# Nanobody variants against a phosphopantetheine-binding protein

The target is a phosphopantetheine-binding protein from the Rhizobium/Agrobacterium group.

Target sequence: GYVAPEGAVEETLAAIWADLLRVERVGRHDNFFELGGHSLLAVRAVNRLASVFTIDVTLRSLFERPIMTDQAAYIEARLAISVAPSQGHREIEI

Starting nanobody, numbered sequentially along the chain: QVQLQESGGGLVQAGGSLRLSCAASGRTSGIAVIGWFRQAPGKEREFVATVGWSSGRTVYADFVKGRFTLSRDNAKNMVYLQMNSLKPEDTAVYYCGASVIDEIGGELRLVDYWGQGTQVTVSS

The predicted pose of the binder on its target:
Amino acid sequence: GYVAPEGAVEETLAAIWADLLRVERVGRHDNFFELGGHSLLAVRAVNRLASVFTIDVTLRSLFERPIMTDQAAYIEARLAISVAPSQGHREIEI
Amino acid sequence: QVQLQESGGGLVQAGGSLRLSCAASGRTSGIAVIGWFRQAPGKEREFVATVGWSSGRTVYADFVKGRFTLSRDNAKNMVYLQMNSLKPEDTAVYYCGASVIDEIGGELRLVDYWGQGTQVTVSS
């Protein structure tokens, strides 16, 4: 059954998938491709994820980890905290 | 905003242990990843260890080689770094850092936050 996303990365990922797949909601254990995903949507998904998280999200990662929580964990493992603003700025003052 | 406060630093002999703590406060619901970085005099800040907020999955720098263990207590918004088998080259200011998902200009963006640092000094 449906299990709601937990934490900021899962909530963000679920929202992106739901929008692209045109479904009302995406749960922790949902599979991108079982919800109607295909190659073109997968490319769009990884591009949006790469833009939001400022990381290199590969198409292979989505095919290898199509379950929402697995993709979210992959994203979390690749997130980098900027060590210094020596190579363009990715920090935004609030 | 997210605020991070480190504690637990100090002076220790080589081979010794220290446990660093990081308290997160403010809008902690947006934290994506949180962890530890260090900066030795005259060097750039370098990655030590991070943990994914949802997954609990940890990533360690190669130089750690099993000597440090990162853990978290999400209920208390605390992250810990247990440092064992300390070496003089581990001497540095240790910073807690977090990457937080925030909405800026109608778009979701990652914003990095840093603590003020805690000094770790390992004598030979």

All structures and outcomes here come from computation, not from measurement.

## Serine 99 to valine

Changing serine 99 to valine in CDR3 is predicted to weaken binding greatly. Ser99 has no lasting target contact, yet with valine the complex cannot be modelled reliably. The contacts do not explain the loss.

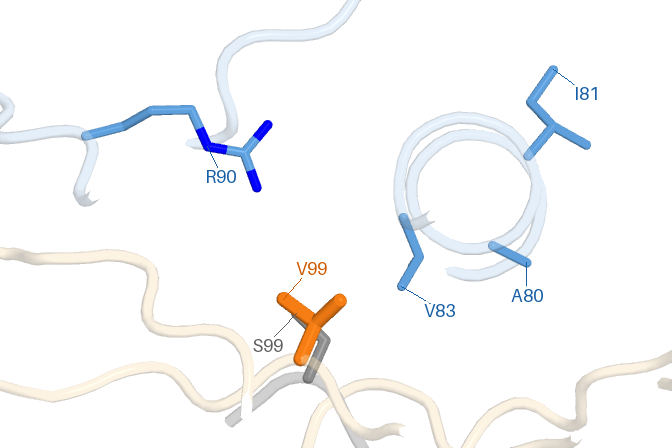
Serine 99 to valine near target Ala80, Ile81, Val83 and Arg90, with the old side chain gray, the new one orange and target residues blue. Each close-up shows one of several predicted models, with close polar atoms joined by dashes; the text goes by what most predictions agree on, which may be fewer bonds.

## Aspartate 112 to glutamine

With aspartate 112 changed to glutamine in CDR3, predicted binding is much stronger. Asp112 sits close to target Glu91, so removing its negative charge probably relieves repulsion. Gln112 only brushes the target's Ser82–Pro85 loop.

The nanobody also shifts. Its Arg57 gains a salt bridge to target Glu76, and its Leu110 gains a backbone hydrogen bond to target Val52 and packing against Leu79, while its Ser54 loses several contacts. This variant becomes the incumbent, the best design so far.

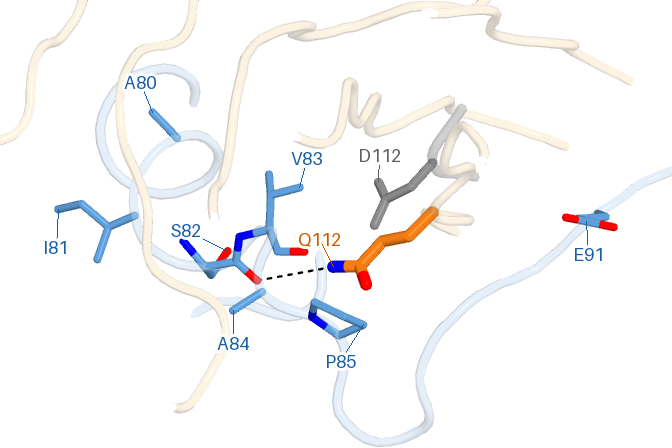
Aspartate 112 to glutamine, with target Ser82–Pro85 and Glu91.

## Glycine 30 to aspartate, leucine 108 to serine, tyrosine 113 to threonine

Together, these changes are expected to hurt considerably. In CDR3, Leu108 rests against target Val52, which the small, polar serine only grazes. Position 30 in CDR1 still skims target Ala8, and position 113 in CDR3 remains without a stable partner. The nanobody moves, losing Arg57's salt bridge and its packing against target Pro85. Reduced hydrophobic contact may contribute, but no single change can be blamed.

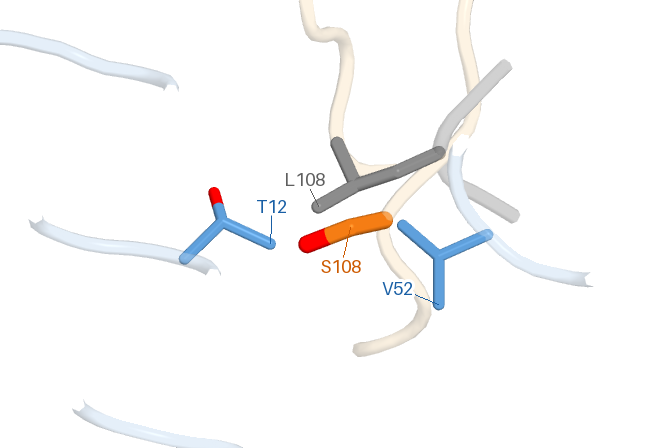
Leucine 108 to serine, with target Thr12 and Val52.

## Serine 29 to glycine, serine 55 to arginine, tyrosine 113 to histidine

This variant is predicted to bind far more weakly. In CDR2, Ser55 hydrogen-bonds to target Glu76. Arginine instead lies against that residue and bonds to target Thr69, but brings positive charge near target Arg28. Gly29 in CDR1 and His113 add no contacts, and the shifted nanobody loses Arg57's salt bridge and Leu110's packing on target Leu79. Repulsion is one possible cause.

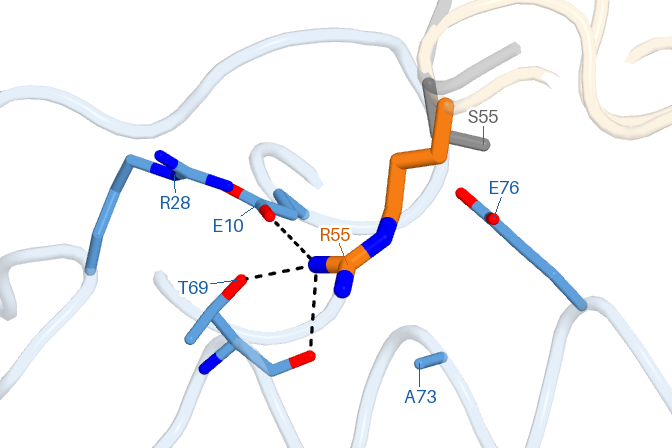
Serine 55 to arginine, with target Arg28, Thr69 and Glu76.

## Alanine 32 to leucine, serine 54 to tyrosine, isoleucine 101 to valine

Predicted binding is much weaker with this combination. Leu32 in CDR1 turns alanine's light contact into packing against target Ala8, Val9, Phe53 and Leu79, and Tyr54 in CDR2 meets target Gly7. However, the shorter Val101 in CDR3 gives up isoleucine's hold on target Ala8, Val9, Thr12 and Phe53. The binder's Leu110 also loses its backbone bond and its contact with target Leu79. The new packing seems a poor substitute for CDR3's grip.

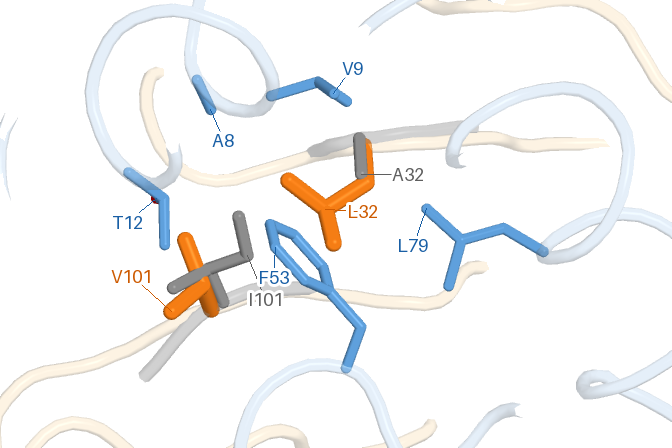
Alanine 32 to leucine and isoleucine 101 to valine, with target Ala8, Val9, Phe53 and Leu79.

## Glycine 30 to leucine

Glycine 30 to leucine is predicted to weaken binding sharply. Leucine, like glycine, merely skims target Ala8. The nanobody shifts, recovering Ser54's hydrogen bonds but losing Arg57's salt bridge and Leu110's backbone bond. CDR1 may need glycine's backbone freedom, which would also fit the earlier aspartate variant.

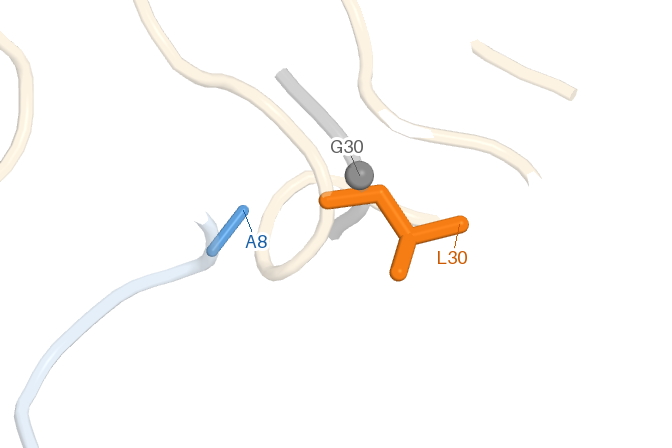
Glycine 30 to leucine, with target Ala8.

## Tyrosine 113 to tryptophan

Changing tyrosine 113 to tryptophan is expected to hurt. Neither ring contacts the target consistently, so the effect is probably indirect. The nanobody repositions, regaining Ser54's contacts but losing Arg57's salt bridge and its packing against target Ala80 and Pro85.

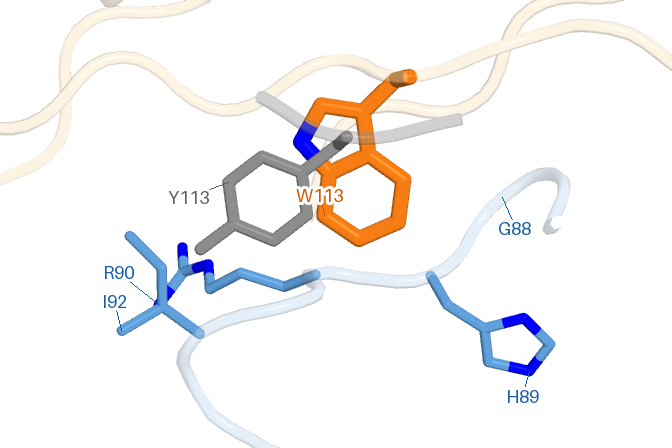
Tyrosine 113 to tryptophan, with target His89, Arg90 and Ile92.

## Serine 54 to lysine

Serine 54 to lysine leaves predicted binding about the same. Lysine lies against target Glu6 and Gly7, which serine only brushes, but forms no salt bridge. The binder's Arg45 and Trp114 lose contact with target Pro85, perhaps offsetting any gain. The incumbent stays.

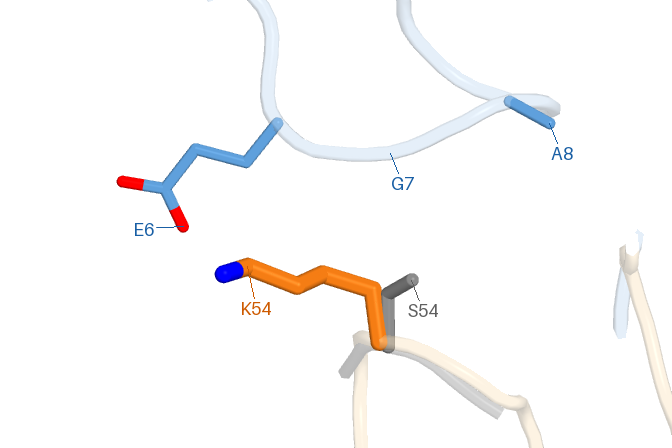
Serine 54 to lysine, with target Glu6, Gly7 and Ala8.

## Alanine 32 to phenylalanine

With alanine 32 changed to phenylalanine, the nanobody is predicted to bind far more weakly. Alanine lightly touches target Val9, Glu76 and Leu79, whereas the variant yields no dependable complex. Taken with the leucine variant, this suggests there is little room for bulk here.

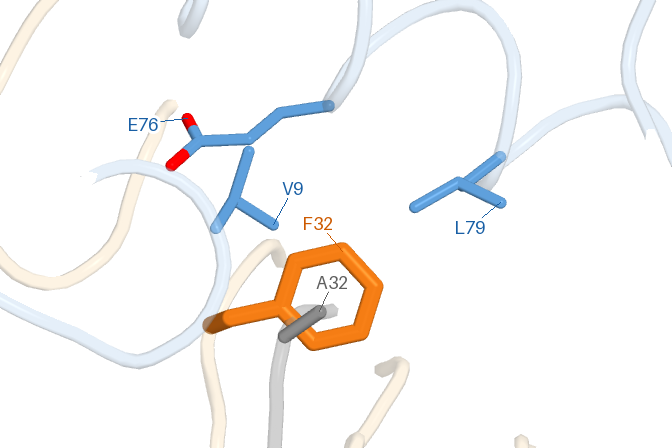
Alanine 32 to phenylalanine, with target Val9, Glu76 and Leu79.

## Glutamine 112 to isoleucine

Glutamine 112 to isoleucine makes little difference to predicted binding. Isoleucine turns a light touch into packing against target Val83, but the binder's Trp114 leaves target Pro85 and its Arg57 nears the like-charged target Arg28. Polar and nonpolar residues fare alike, suggesting that losing aspartate's charge is what matters. Gln112 stays.

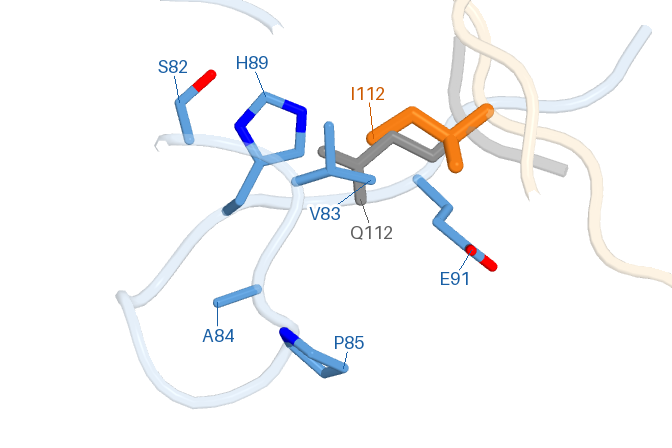
Glutamine 112 to isoleucine, with target Ser82–Pro85 and Glu91.

## Glycine 52 to isoleucine, serine 54 to alanine, leucine 108 to proline

This set of changes is predicted to strengthen binding. In CDR2, Ile52 rests against target Glu76, which glycine hardly reaches, while Ala54 remains peripheral. Pro108 keeps leucine's contact with target Val52, adds Thr12 and may stiffen CDR3.

As the nanobody shifts, its Val33 packs against target Ala80, its Thr50 bonds to that residue's backbone and its Phe47 meets target Ile81. Losses include Ser55's hydrogen bond to target Glu76. A closer fit along this helix may explain the gain, though the changes are not separated. All three carry forward in the new incumbent.

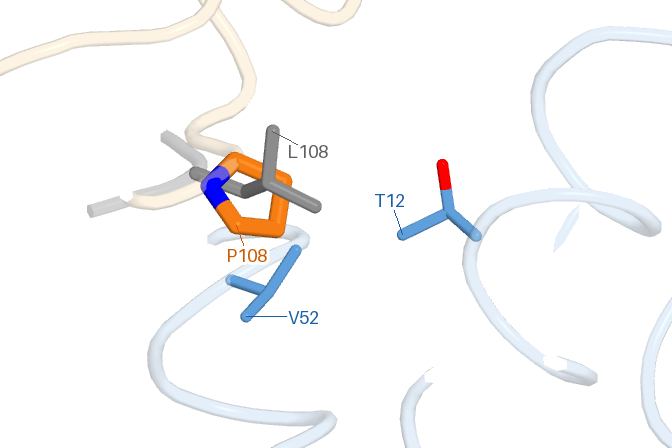
Leucine 108 to proline, with target Thr12 and Val52.

## Arginine 109 to alanine

Arginine 109 to alanine in CDR3 is expected to hurt greatly. Arginine only grazes target Ser51 and Val52, yet without it no reliable binding arrangement emerges. Such light contacts do not account for this; the side chain may support the loop's shape.

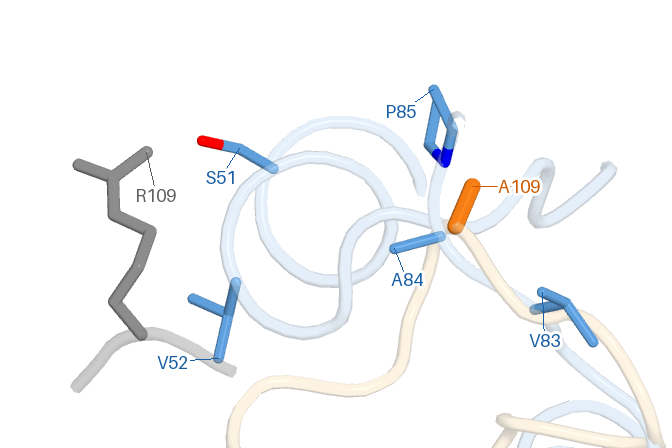
Arginine 109 to alanine, overlaid on the incumbent's pose, with target Ser51 and Val52.

## Valine 33 to glutamate, isoleucine 52 to valine, tyrosine 113 to phenylalanine

Predicted binding is far weaker for this variant, whose position on the target is uncertain. In the incumbent, Val33 in CDR1 sits against target Leu79 and Ala80, Ile52 meets target Glu76, and Tyr113 has no regular partner. Placing a charge against those nonpolar residues is a plausible cause, but the other changes may contribute.

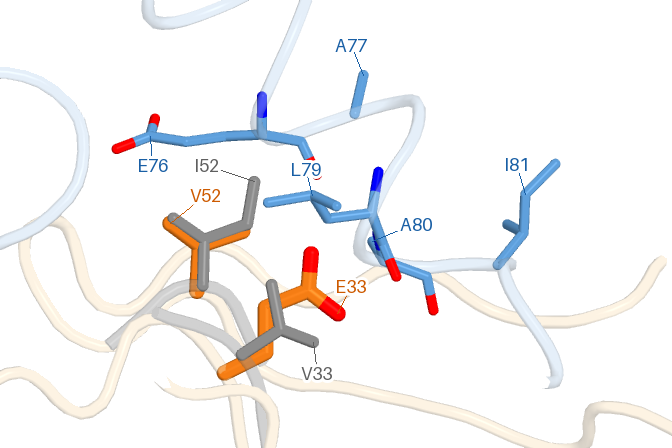
Valine 33 to glutamate and isoleucine 52 to valine, overlaid on the incumbent's pose, with target Glu76, Leu79 and Ala80.

## Leucine 110 to glutamate

Leucine 110 to glutamate in CDR3 is predicted to weaken binding severely. Leucine nestles against target Phe53 and Leu79 while its backbone bonds to that of target Val52. The variant gives no trustworthy complex, probably because burying a carboxylate in this hydrophobic patch is costly.

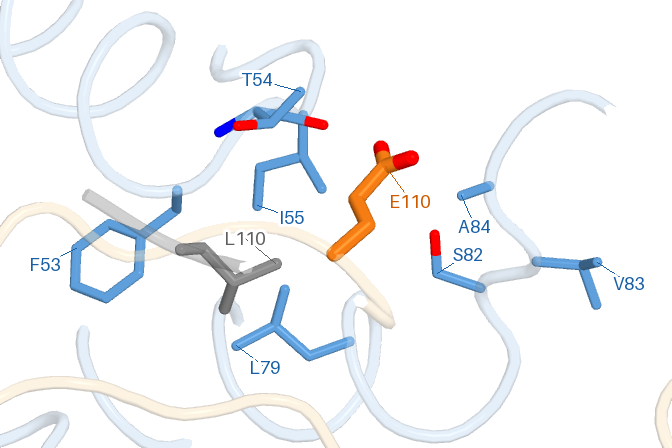
Leucine 110 to glutamate, overlaid on the incumbent's pose, with target Phe53 and Leu79.

## Serine 99 to lysine

With serine 99 changed to lysine, the nanobody is predicted to bind more tightly. Ser99 by now brushes target Leu79. Lysine packs against target Leu79 and Ser82 and hydrogen-bonds to both backbones. Its flexible chain and terminal amine appear to suit the carbonyls near the helix end, which the short, nonpolar valine tried in the starting design could not bond to. This variant becomes the incumbent.

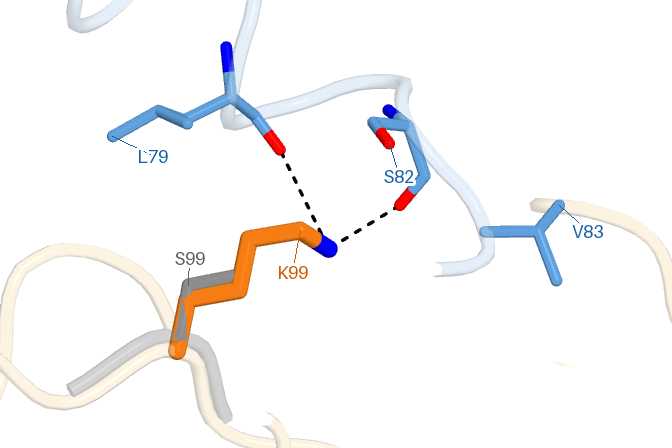
Serine 99 to lysine, with target Leu79, Ser82 and Val83.

## Alanine 54 to serine

Restoring serine at position 54 leaves predicted binding essentially unchanged. Alanine skims target Glu6, Gly7 and Glu76, while serine hydrogen-bonds to Glu76. That bond may be worth little more than the bonds to water it replaces. Ala54 stays.

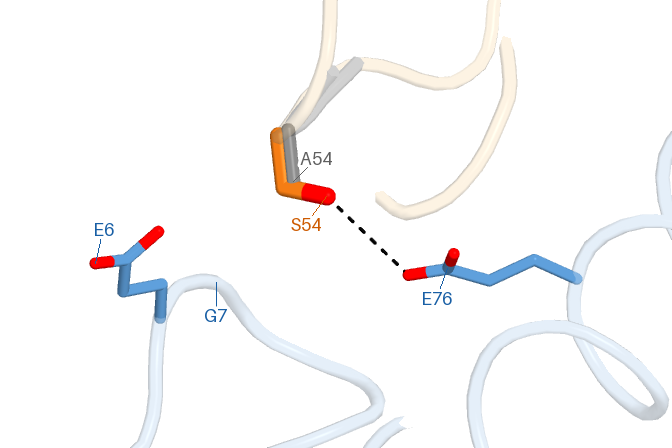
Alanine 54 to serine, with target Glu6, Gly7 and Glu76.

## The final design

The best design carries Ile52, Ala54, Lys99, Pro108 and Gln112. Its interface is modelled with confidence, and it is predicted to bind much more tightly than the starting nanobody.

Final sequence: QVQLQESGGGLVQAGGSLRLSCAASGRTSGIAVIGWFRQAPGKEREFVATVIWASGRTVYADFVKGRFTLSRDNAKNMVYLQMNSLKPEDTAVYYCGAKVIDEIGGEPRLVQYWGQGTQVTVSS

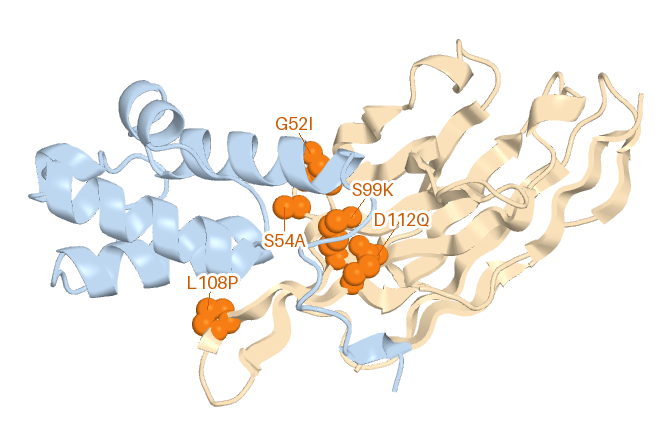
The final complex, with the target pale blue, the binder pale orange and changed side chains as orange spheres.

## What this target wants from a binder

The predictions favor nonpolar side chains over the target's hydrophobic helical surface. The binder's Ile101 covers Ala8, Val9 and Phe53, its Pro108 covers Thr12 and Val52, its Leu110 meets Phe53 and Leu79, and its Val33 meets Leu79 and Ala80. The binder's Ile52 and Val59 extend the packing to target Glu76 and Ala80. From the framework, Phe47 rests on target Ile81, and Phe37, Arg45 and Trp114 gather around target Val83.

Polar contacts complete the modelled interface. A long hydrogen-bond donor suits binder position 99, reaching the backbone of target Leu79 and Ser82. The binder's Thr50 and Leu110 also bond to target backbone, and its Glu107 pairs with target Arg48.

The predictions disfavor negative charge at binder positions 110 and 112, and possibly 33, along with bulk at 30 and 32 and valine at 99. They favor keeping Arg109 and Tyr113, which ends up against target Ile92. Binder position 54 is more forgiving, with serine, alanine and lysine faring about equally in the comparisons made.